Researcher: The target is the Cd(II)/Pb(II)-responsive transcriptional regulator.
Target sequence: MKIGELAKQTGCAVETIRYYEHEGLLPPATRNPANNYREYGAAHLERLVFIRRCRTLEMTRQEIRELLHARAEPNASCTTINSLIDEHITHVQARVAELKALEQQLIQLRRQCHDARANRDCGILRSLDHSVTDSPATPAPHHSELAKPLA
Starting minibinder sequence: MSSRSRFARIFIYRYRYLRKRGLREEARAWARRFAEYPFPGDDDDVPALAYAILQASDDDDEDALIERFLRRR

The two are predicted to dock like this:
Amino acid sequence: MKIGELAKQTGCAVETIRYYEHEGLLPPATRNPANNYREYGAAHLERLVFIRRCRTLEMTRQEIRELLHARAEPNASCTTINSLIDEHITHVQARVAELKALEQQLIQLRRQCHDARANRDCGILRSLDHSVTDSPATPAPHHSELAKPLA
Amino acid sequence: MSSRSRFARIFIYRYRYLRKRGLREEARAWARRFAEYPFPGDDDDVPALAYAILQASDDDDEDALIERFLRRR
Repeated sequence: MKIGELAKQTGCAVETIRYYEHEGLLPPATRNPANNYREYGAAHLERLVFIRRCRTLEMTRQEIRELLHARAEPNASCTTINSLIDEHITHVQARVAELKALEQQLIQLRRQCHDARANRDCGILRSLDHSVTDSPATPAPHHSELAKPLA
Repeated sequence: MSSRSRFARIFIYRYRYLRKRGLREEARAWARRFAEYPFPGDDDDVPALAYAILQASDDDDEDALIERFLRRR
């Protein structure tokens, strides 16, 4: 299939498919000798779906390369794959714990406004005015690493 | 929607500014930074746009890539 059809089937932009080829995450397309167009097959589609799933789990492109390399070795031990996933689970668990702590802080703040009638009498506003919350920062989106270098 | 992310706006705005001022080497260096940066997450469209711009033949091809990117999101 041509790259446009692969893009439609996967919802992946043409530029992103070409970028993944450049990054070595997709094998290079075969050139049709009759017209020199790039042609993609079922293997490209399946790998692109796999890559997209890994990215939704917040895996880096390097981690995805390691998984793809390990998949190409079906008789090798799964120790490297298991270690990579276990480390990623640990990072996800830490983010879940941070969100749960934030949830409890918001519940506590909401309870302080239980009897408030006006904003100047609101327990939530008084609590925020009189104390700095020690809550962990809201988990930064993946953008925060790039914003730091651009400052 | 996600193509209008903070990183997309930062990249496109400064790239266009540098190019309009004739600062081609600076614009290309800006694009290389975004193409090579290891973004975590599920949106590789920003580094893919930057890489495609570096491969473009002329300013009209670059503008077409940017406009298509903005319309998809």
Every structure and every effect on binding discussed here is computed, read from a structure prediction model's scoring of the interface, not measured. The first mutant is F7Q + Y51T, which replaces two aromatic side chains with smaller polar ones. How does it fare?

Modeller: It is less likely to bind, by the model, so the parent sequence stays as it is. In the parent, F7 on helix 1 rests against the target's L146, while Y51 on helix 3 packs against the target's Y19 and H22 and hydrogen-bonds to H22. The mutant has no reliable pose, so its new contacts can't be read. Losing two aromatic surfaces probably hurts, but the pair doesn't show which loss matters more.

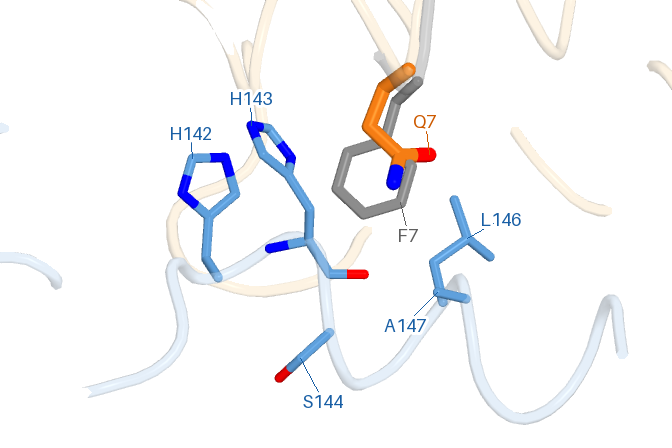
Close-up of F7Q, with the old side chain in gray, the new one in orange and target residues including H142, S144 and L146 in blue. These views use one predicted model apiece and draw its polar contacts as dashes; the text follows the consensus of the predictions, so the two can differ.

Researcher: Next is Y37H + A48R, one substitution in the loop before helix 3 and one on that helix.

Modeller: This mutant is predicted to be deleterious, and neither substitution is kept. Y37 uses its backbone to hydrogen-bond to the target's R61. A48 is a small residue lying against the target's E15, T16 and Y19. The model finds no dependable placement for the mutant. A likely problem is size: arginine is far bulkier than alanine in a spot that is already in contact.

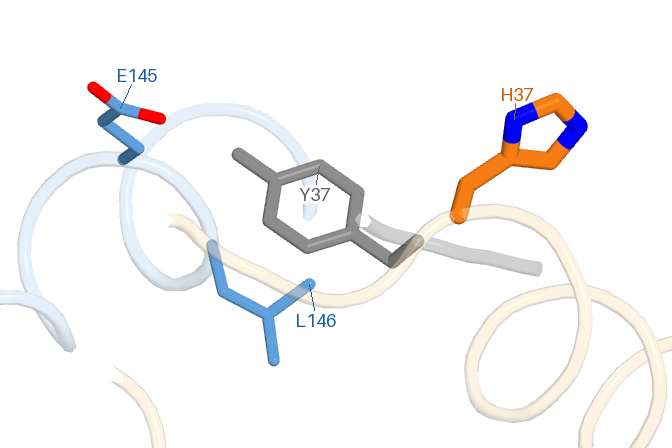
Close-up of Y37H, with the target's E145 and L146.

Researcher: What about D42E + A48G? One lengthens an acid at the start of helix 3; the other removes alanine's methyl group.

Modeller: The modelled interaction gets weaker, and the parent sequence remains. D42 packs against the target's R55 and T56, and A48 touches E15, T16 and Y19. Glutamate keeps the negative charge near R55, so the glycine looks the likelier culprit, since it gives up side-chain contact and tends to loosen a helix. That is an inference, because the two changes come together and the mutant's pose is uncertain.

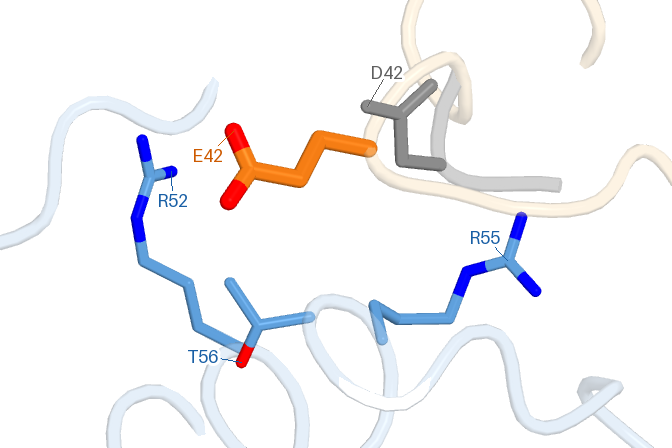
Close-up of D42E, with the target's R52, R55 and T56.

Researcher: And D42H + A48N, at the same two positions?

Modeller: It is predicted to diminish binding, so both original residues stay. D42 places a negative charge beside the target's R55, and histidine doesn't supply one. At position 48, asparagine puts a polar group where alanine offers a small nonpolar surface to E15, T16 and Y19. Either change could contribute, and no trustworthy pose is left to separate them.

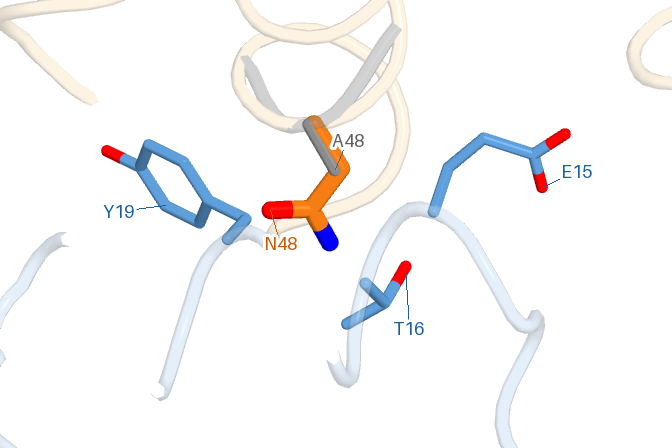
Close-up of A48N, with the target's E15, T16 and Y19.

Researcher: Now D44Y + Y51H, both on helix 3. One swaps an acid for an aromatic; the other swaps one ring for another.

Modeller: By the model, this mutant is less likely to bind, and it is set aside. In the parent sequence, D44 forms salt bridges with the target's R55 and R61 and hydrogen-bonds to Y20. Tyrosine can't replace that negative charge, which is a plausible reason for the drop. Y51, which contacts Y19 and H22, changes too, so the blame can't be assigned, and the mutant's own contacts are unresolved.

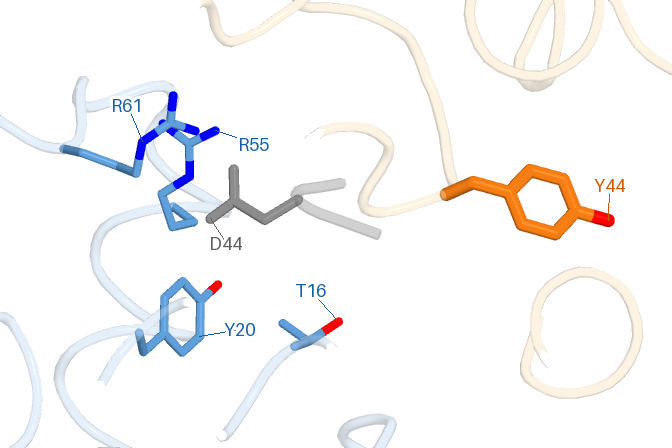
Close-up of D44Y, with the target's T16, Y20, R55 and R61.

Researcher: L65A + R72K moves to the other end of the binder: helix 4 and the loop after it.

Modeller: The prediction is deleterious, and the parent sequence holds. L65 packs against the target's E15, while R72 lies against A13 and forms a salt bridge with E15. Lysine keeps the positive charge, so the loss of leucine's bulk may matter more. With no confident model of the mutant, that stays tentative.

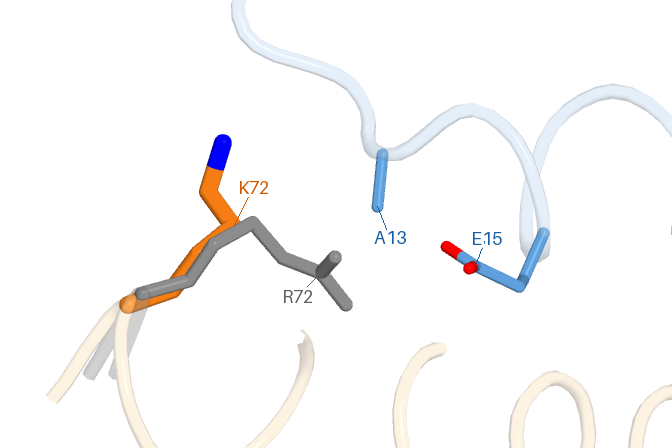
Close-up of R72K, with the target's A13 and E15.

Researcher: F7Y + Y51R keeps an aromatic ring at position 7 but puts a positive charge at 51.

Modeller: Binding is predicted to diminish, and neither change carries forward. F7 contacts the target's L146, and tyrosine would add a polar hydroxyl there. Y51 packs on Y19 and H22, where arginine has no aromatic ring to offer. The second change seems the more disruptive, but the model can't place this mutant well enough to test that.

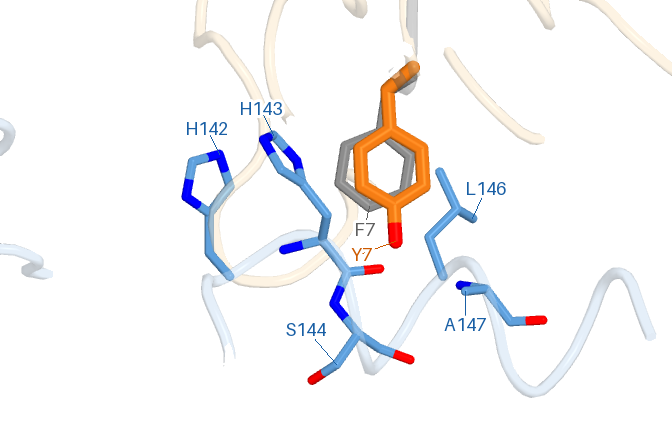
Close-up of F7Y, with target residues including H142, S144 and L146.

Researcher: Consider P40R + D43E, a new positive charge in the loop and a longer acid on helix 3.

Modeller: This one is more likely to bind, by the model, and both substitutions enter the parent sequence. P40 only grazes the target's R55 and E58. R40 forms a salt bridge with E63, hydrogen-bonds to H91 and to the backbone of E58, and packs against E58, T60 and H91. E43 makes only slight contact with R52, where D43 had no steady contact. The gain probably owes most to arginine's charge near acidic residues, though the pose also shifts and the pair is not separated.

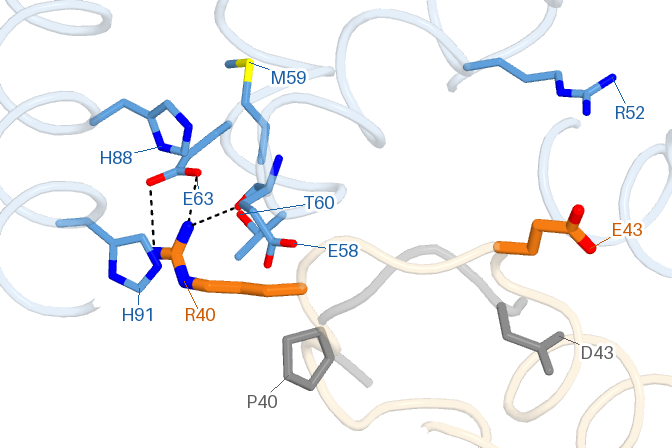
Close-up of P40R + D43E, with target residues including R52, E58, E63 and H91.

Researcher: With R40 now in the parent, what does Y37N + R40Y do?

Modeller: It is predicted to be strongly deleterious, so R40 and Y37 stay. Tyrosine has no positive charge to pair with the target's E63, a reasonable explanation for much of the damage. Y37's backbone bond to R61 may be disturbed as well, but the mutant's pose is too uncertain to say.

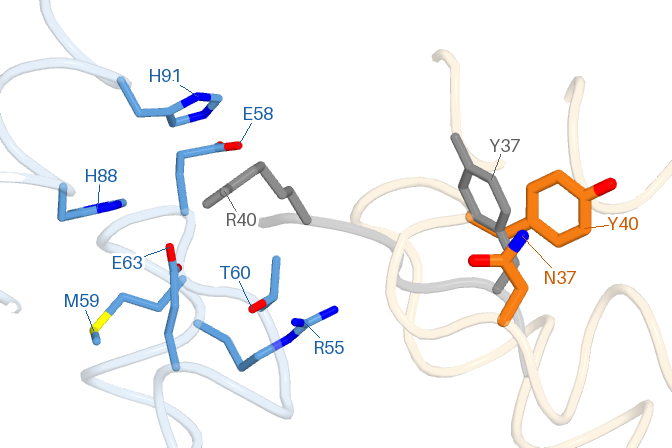
Close-up of R40Y + Y37N, with target residues including R55, E58, E63 and H91.

Researcher: A35V + D42E adds a little bulk on helix 2 and brings back glutamate at 42.

Modeller: The modelled interaction gets stronger, and both changes join the parent sequence. The contacts hardly explain it. Residue 35 keeps its backbone hydrogen bond to the target's Y19, and residue 42 goes from a light touch on R55 to a light touch on R55 and T56. The pose also shifts, so the source of the gain is unclear. Still, glutamate at 42 is evidently tolerated in this setting.

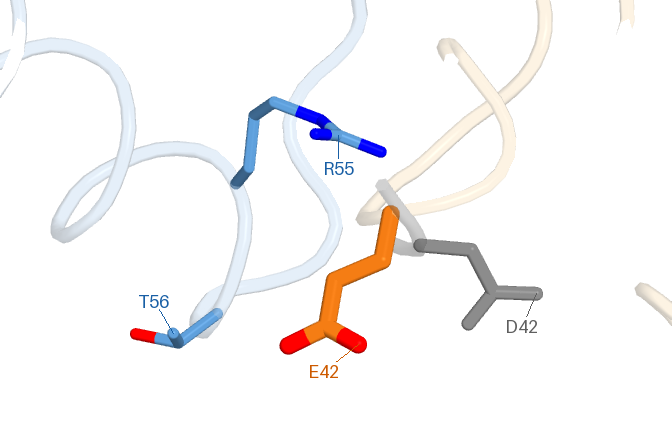
Close-up of D42E, with the target's R55 and T56.

Researcher: E36D + A48G shortens an acid on helix 2 and tries glycine at 48 again.

Modeller: It is much less likely to bind, by the model, and the parent sequence is unchanged. E36 makes only faint contact with the target's R61, and aspartate keeps its charge. A48 has the fuller contact, with E15, T16 and Y19, so losing its methyl group is the likelier cause. The mutant can't be placed with confidence, so this is inference.

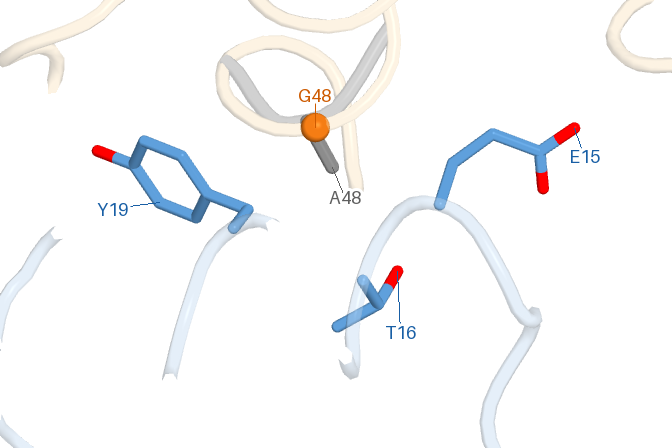
Close-up of A48G, with the target's E15, T16 and Y19.

Researcher: And R14F + P38V, on helix 1 and in the loop before helix 3?

Modeller: Predicted binding falls sharply, and neither substitution is retained. R14 packs against the target's L150, and P38 lightly touches T60 and R61. Those modest contacts don't account for so large a drop, and no clear pose of the mutant shows what else changes.

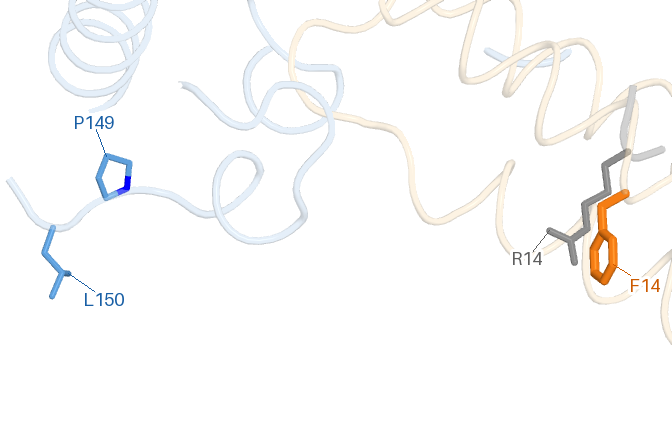
Close-up of R14F, with the target's P149 and L150.

Researcher: E42K + P47F reverses a charge and adds a large ring, both on helix 3.

Modeller: This mutant is predicted to be highly deleterious, leaving E42 and P47 in place. E42 sits near the target's R55, where lysine would set positive against positive. P47 packs on Y19, and phenylalanine is much larger. Charge repulsion is a sensible suspect, but crowding could equally contribute, and the model offers no firm pose.

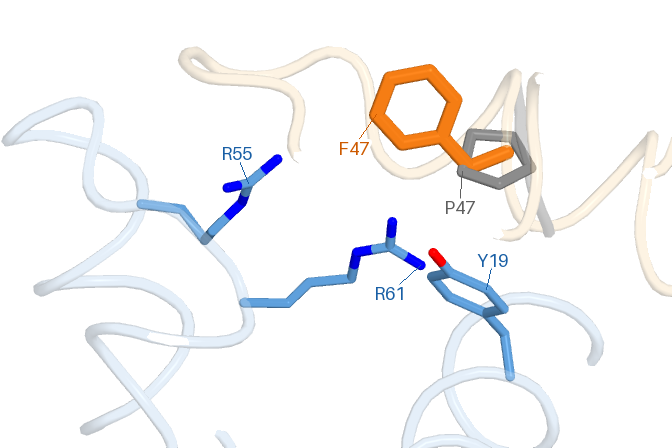
Close-up of P47F, with the target's Y19, R55 and R61.

Researcher: How does Y37H + A48G do, now that the parent has changed?

Modeller: The modelled interaction gets far weaker, so the parent sequence stands. Y37 now does more than bond to R61 through its backbone: its side chain hydrogen-bonds to the backbone of the target's E145 and packs on E145 and L146. Histidine is smaller and more polar, and glycine again strips the methyl group from 48. Either may hurt, and the mutant's contacts are not resolved.

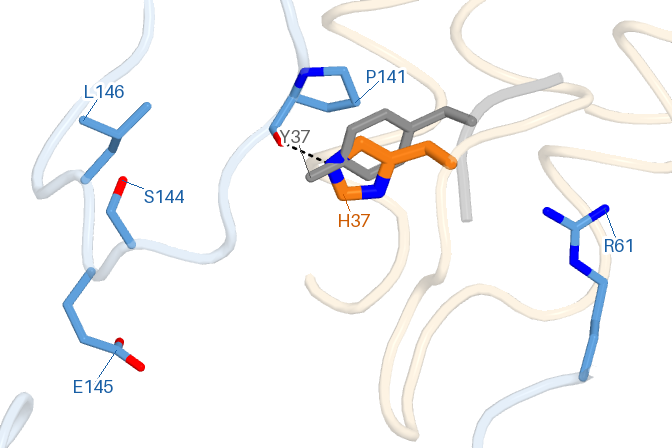
Close-up of Y37H, with target residues including R61, E145 and L146.

Researcher: F39V + R40V puts valine at two neighbouring loop positions.

Modeller: It is predicted to diminish binding greatly, and both original residues remain. F39 packs on the target's L146. R40 bonds to the backbone of E58, packs on E58, T60 and H91, and pairs with E63. Valine cannot carry arginine's charge, probably a major loss, though the trimmed aromatic at 39 is not ruled out. No credible pose survives to compare.

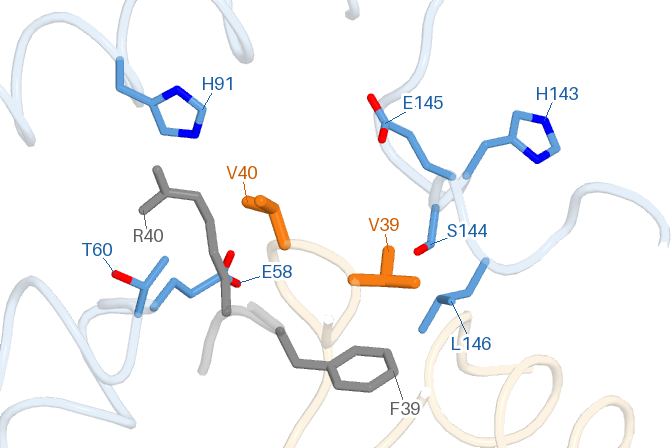
Close-up of R40V + F39V, with target residues including E58, H91, E145 and L146.

Researcher: Y37M + P47A replaces tyrosine with a flexible nonpolar side chain and proline with a small one.

Modeller: This mutant is predicted to boost binding by a large margin, and both substitutions enter the parent sequence. M37 keeps the backbone bond to the target's R61 but gives up contact with E145 and L146. A47 still packs on Y19. Elsewhere, V35 now packs on Y19 and D45 gains a salt bridge with R55, while D44 loses its own with R55, G41 loses a backbone bond to R55, and A48 no longer packs on E15. This mixed exchange doesn't fully explain so large a gain. Alanine suits a helix better than proline does, which may help.

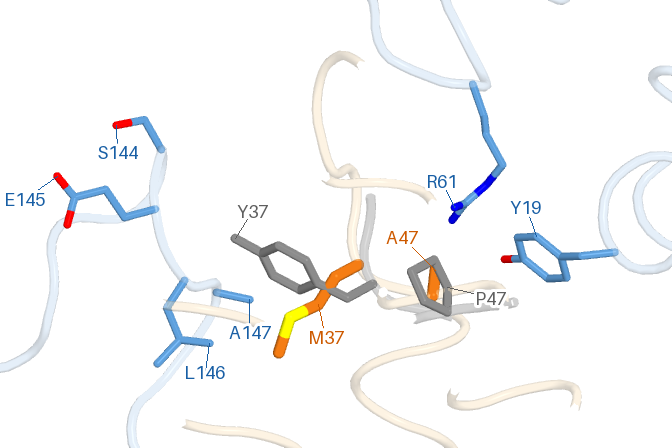
Close-up of Y37M + P47A, with target residues including Y19, R61, E145 and L146.

Researcher: What follows from R14G + R40Q, which removes two positive charges?

Modeller: Much weaker binding is predicted, and both arginines stay. R14 no longer has a steady contact with the target, so R40 is the more obvious loss. Glutamine is polar but uncharged, so it can't maintain the salt bridge with E63. Glycine within helix 1 could also do harm, and the model gives no secure pose to decide.

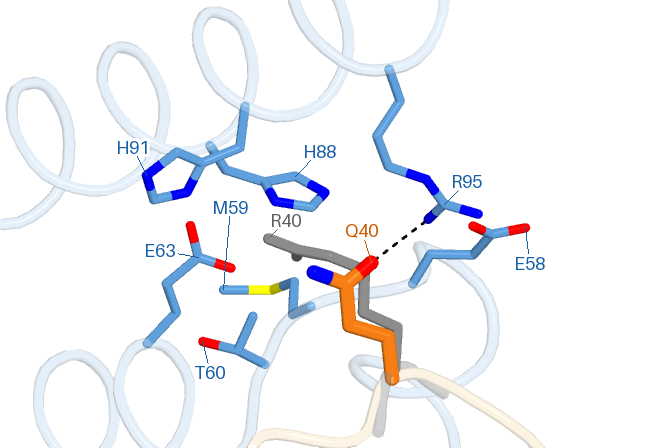
Close-up of R40Q, with target residues including E58, E63, H88 and H91.

Researcher: V35A + M37Q returns alanine to 35 and puts a polar side chain at 37.

Modeller: It is far less likely to bind, by the model, so V35 and M37 remain. Here the pose is readable, but shifted. A35 keeps the backbone bond to the target's Y19 but loses the one to R61 and the packing on Y19. Q37 keeps its backbone bond to R61. D44 regains contact and a salt bridge with R55, yet R40 no longer packs on E58 and G41 loses its backbone bond with M59. Less nonpolar surface at 35 is a likely factor, not an isolated one.

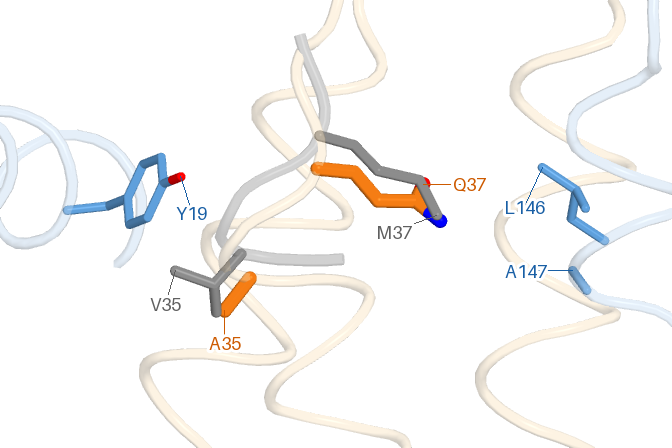
Close-up of V35A + M37Q, with the target's Y19, L146 and A147.

Researcher: Which sequence is the overall best, and what does this target want from a binder?

Modeller: The best is the Y37M + P47A mutant, which carries A35V, Y37M, P40R, D42E, D43E and P47A relative to the start and is predicted to bind far better.
Final sequence: MSSRSRFARIFIYRYRYLRKRGLREEARAWARRFVEMPFRGEEDDVAALAYAILQASDDDDEDALIERFLRRR

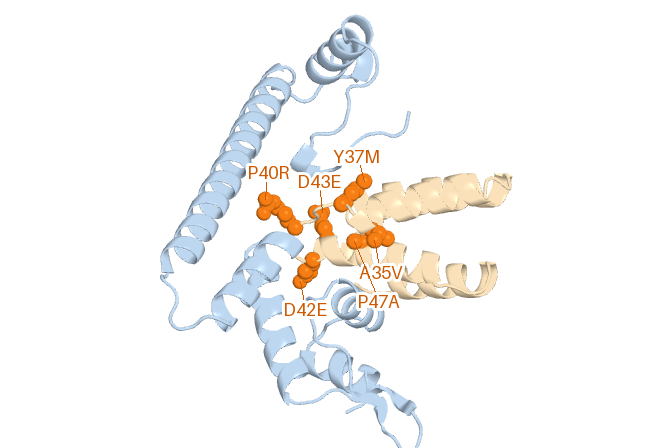
The whole final complex, with the target in pale blue, the binder in pale orange and the changed side chains as orange spheres.

Modeller: The predictions favor matching charge first. Position 40 wants arginine facing the target's E58 and E63; tyrosine, valine and glutamine there all appear in losing mutants. Positions 44 and 45 want acids near R55, R61 and T16. Position 42 also seems to prefer an acid, as mutants with histidine or lysine there lose, while glutamate appears in one losing and one winning pair. R68 and R72 pair with the target's E15, beside L65.

Around Y19, the predictions favor a close, mostly nonpolar fit: valine at 35, and alanine at 47 and 48. At 48, arginine, asparagine and glycine all come with losses, so avoid bulk, added polarity and the bare backbone alike. Keep tyrosine at 51, where threonine, histidine and arginine all fare poorly. At 37, methionine is favored, while histidine, asparagine and glutamine suggest that polar side chains are best avoided.

These are leanings, not proofs: every substitution is tested in a pair, so no single one has its effect isolated.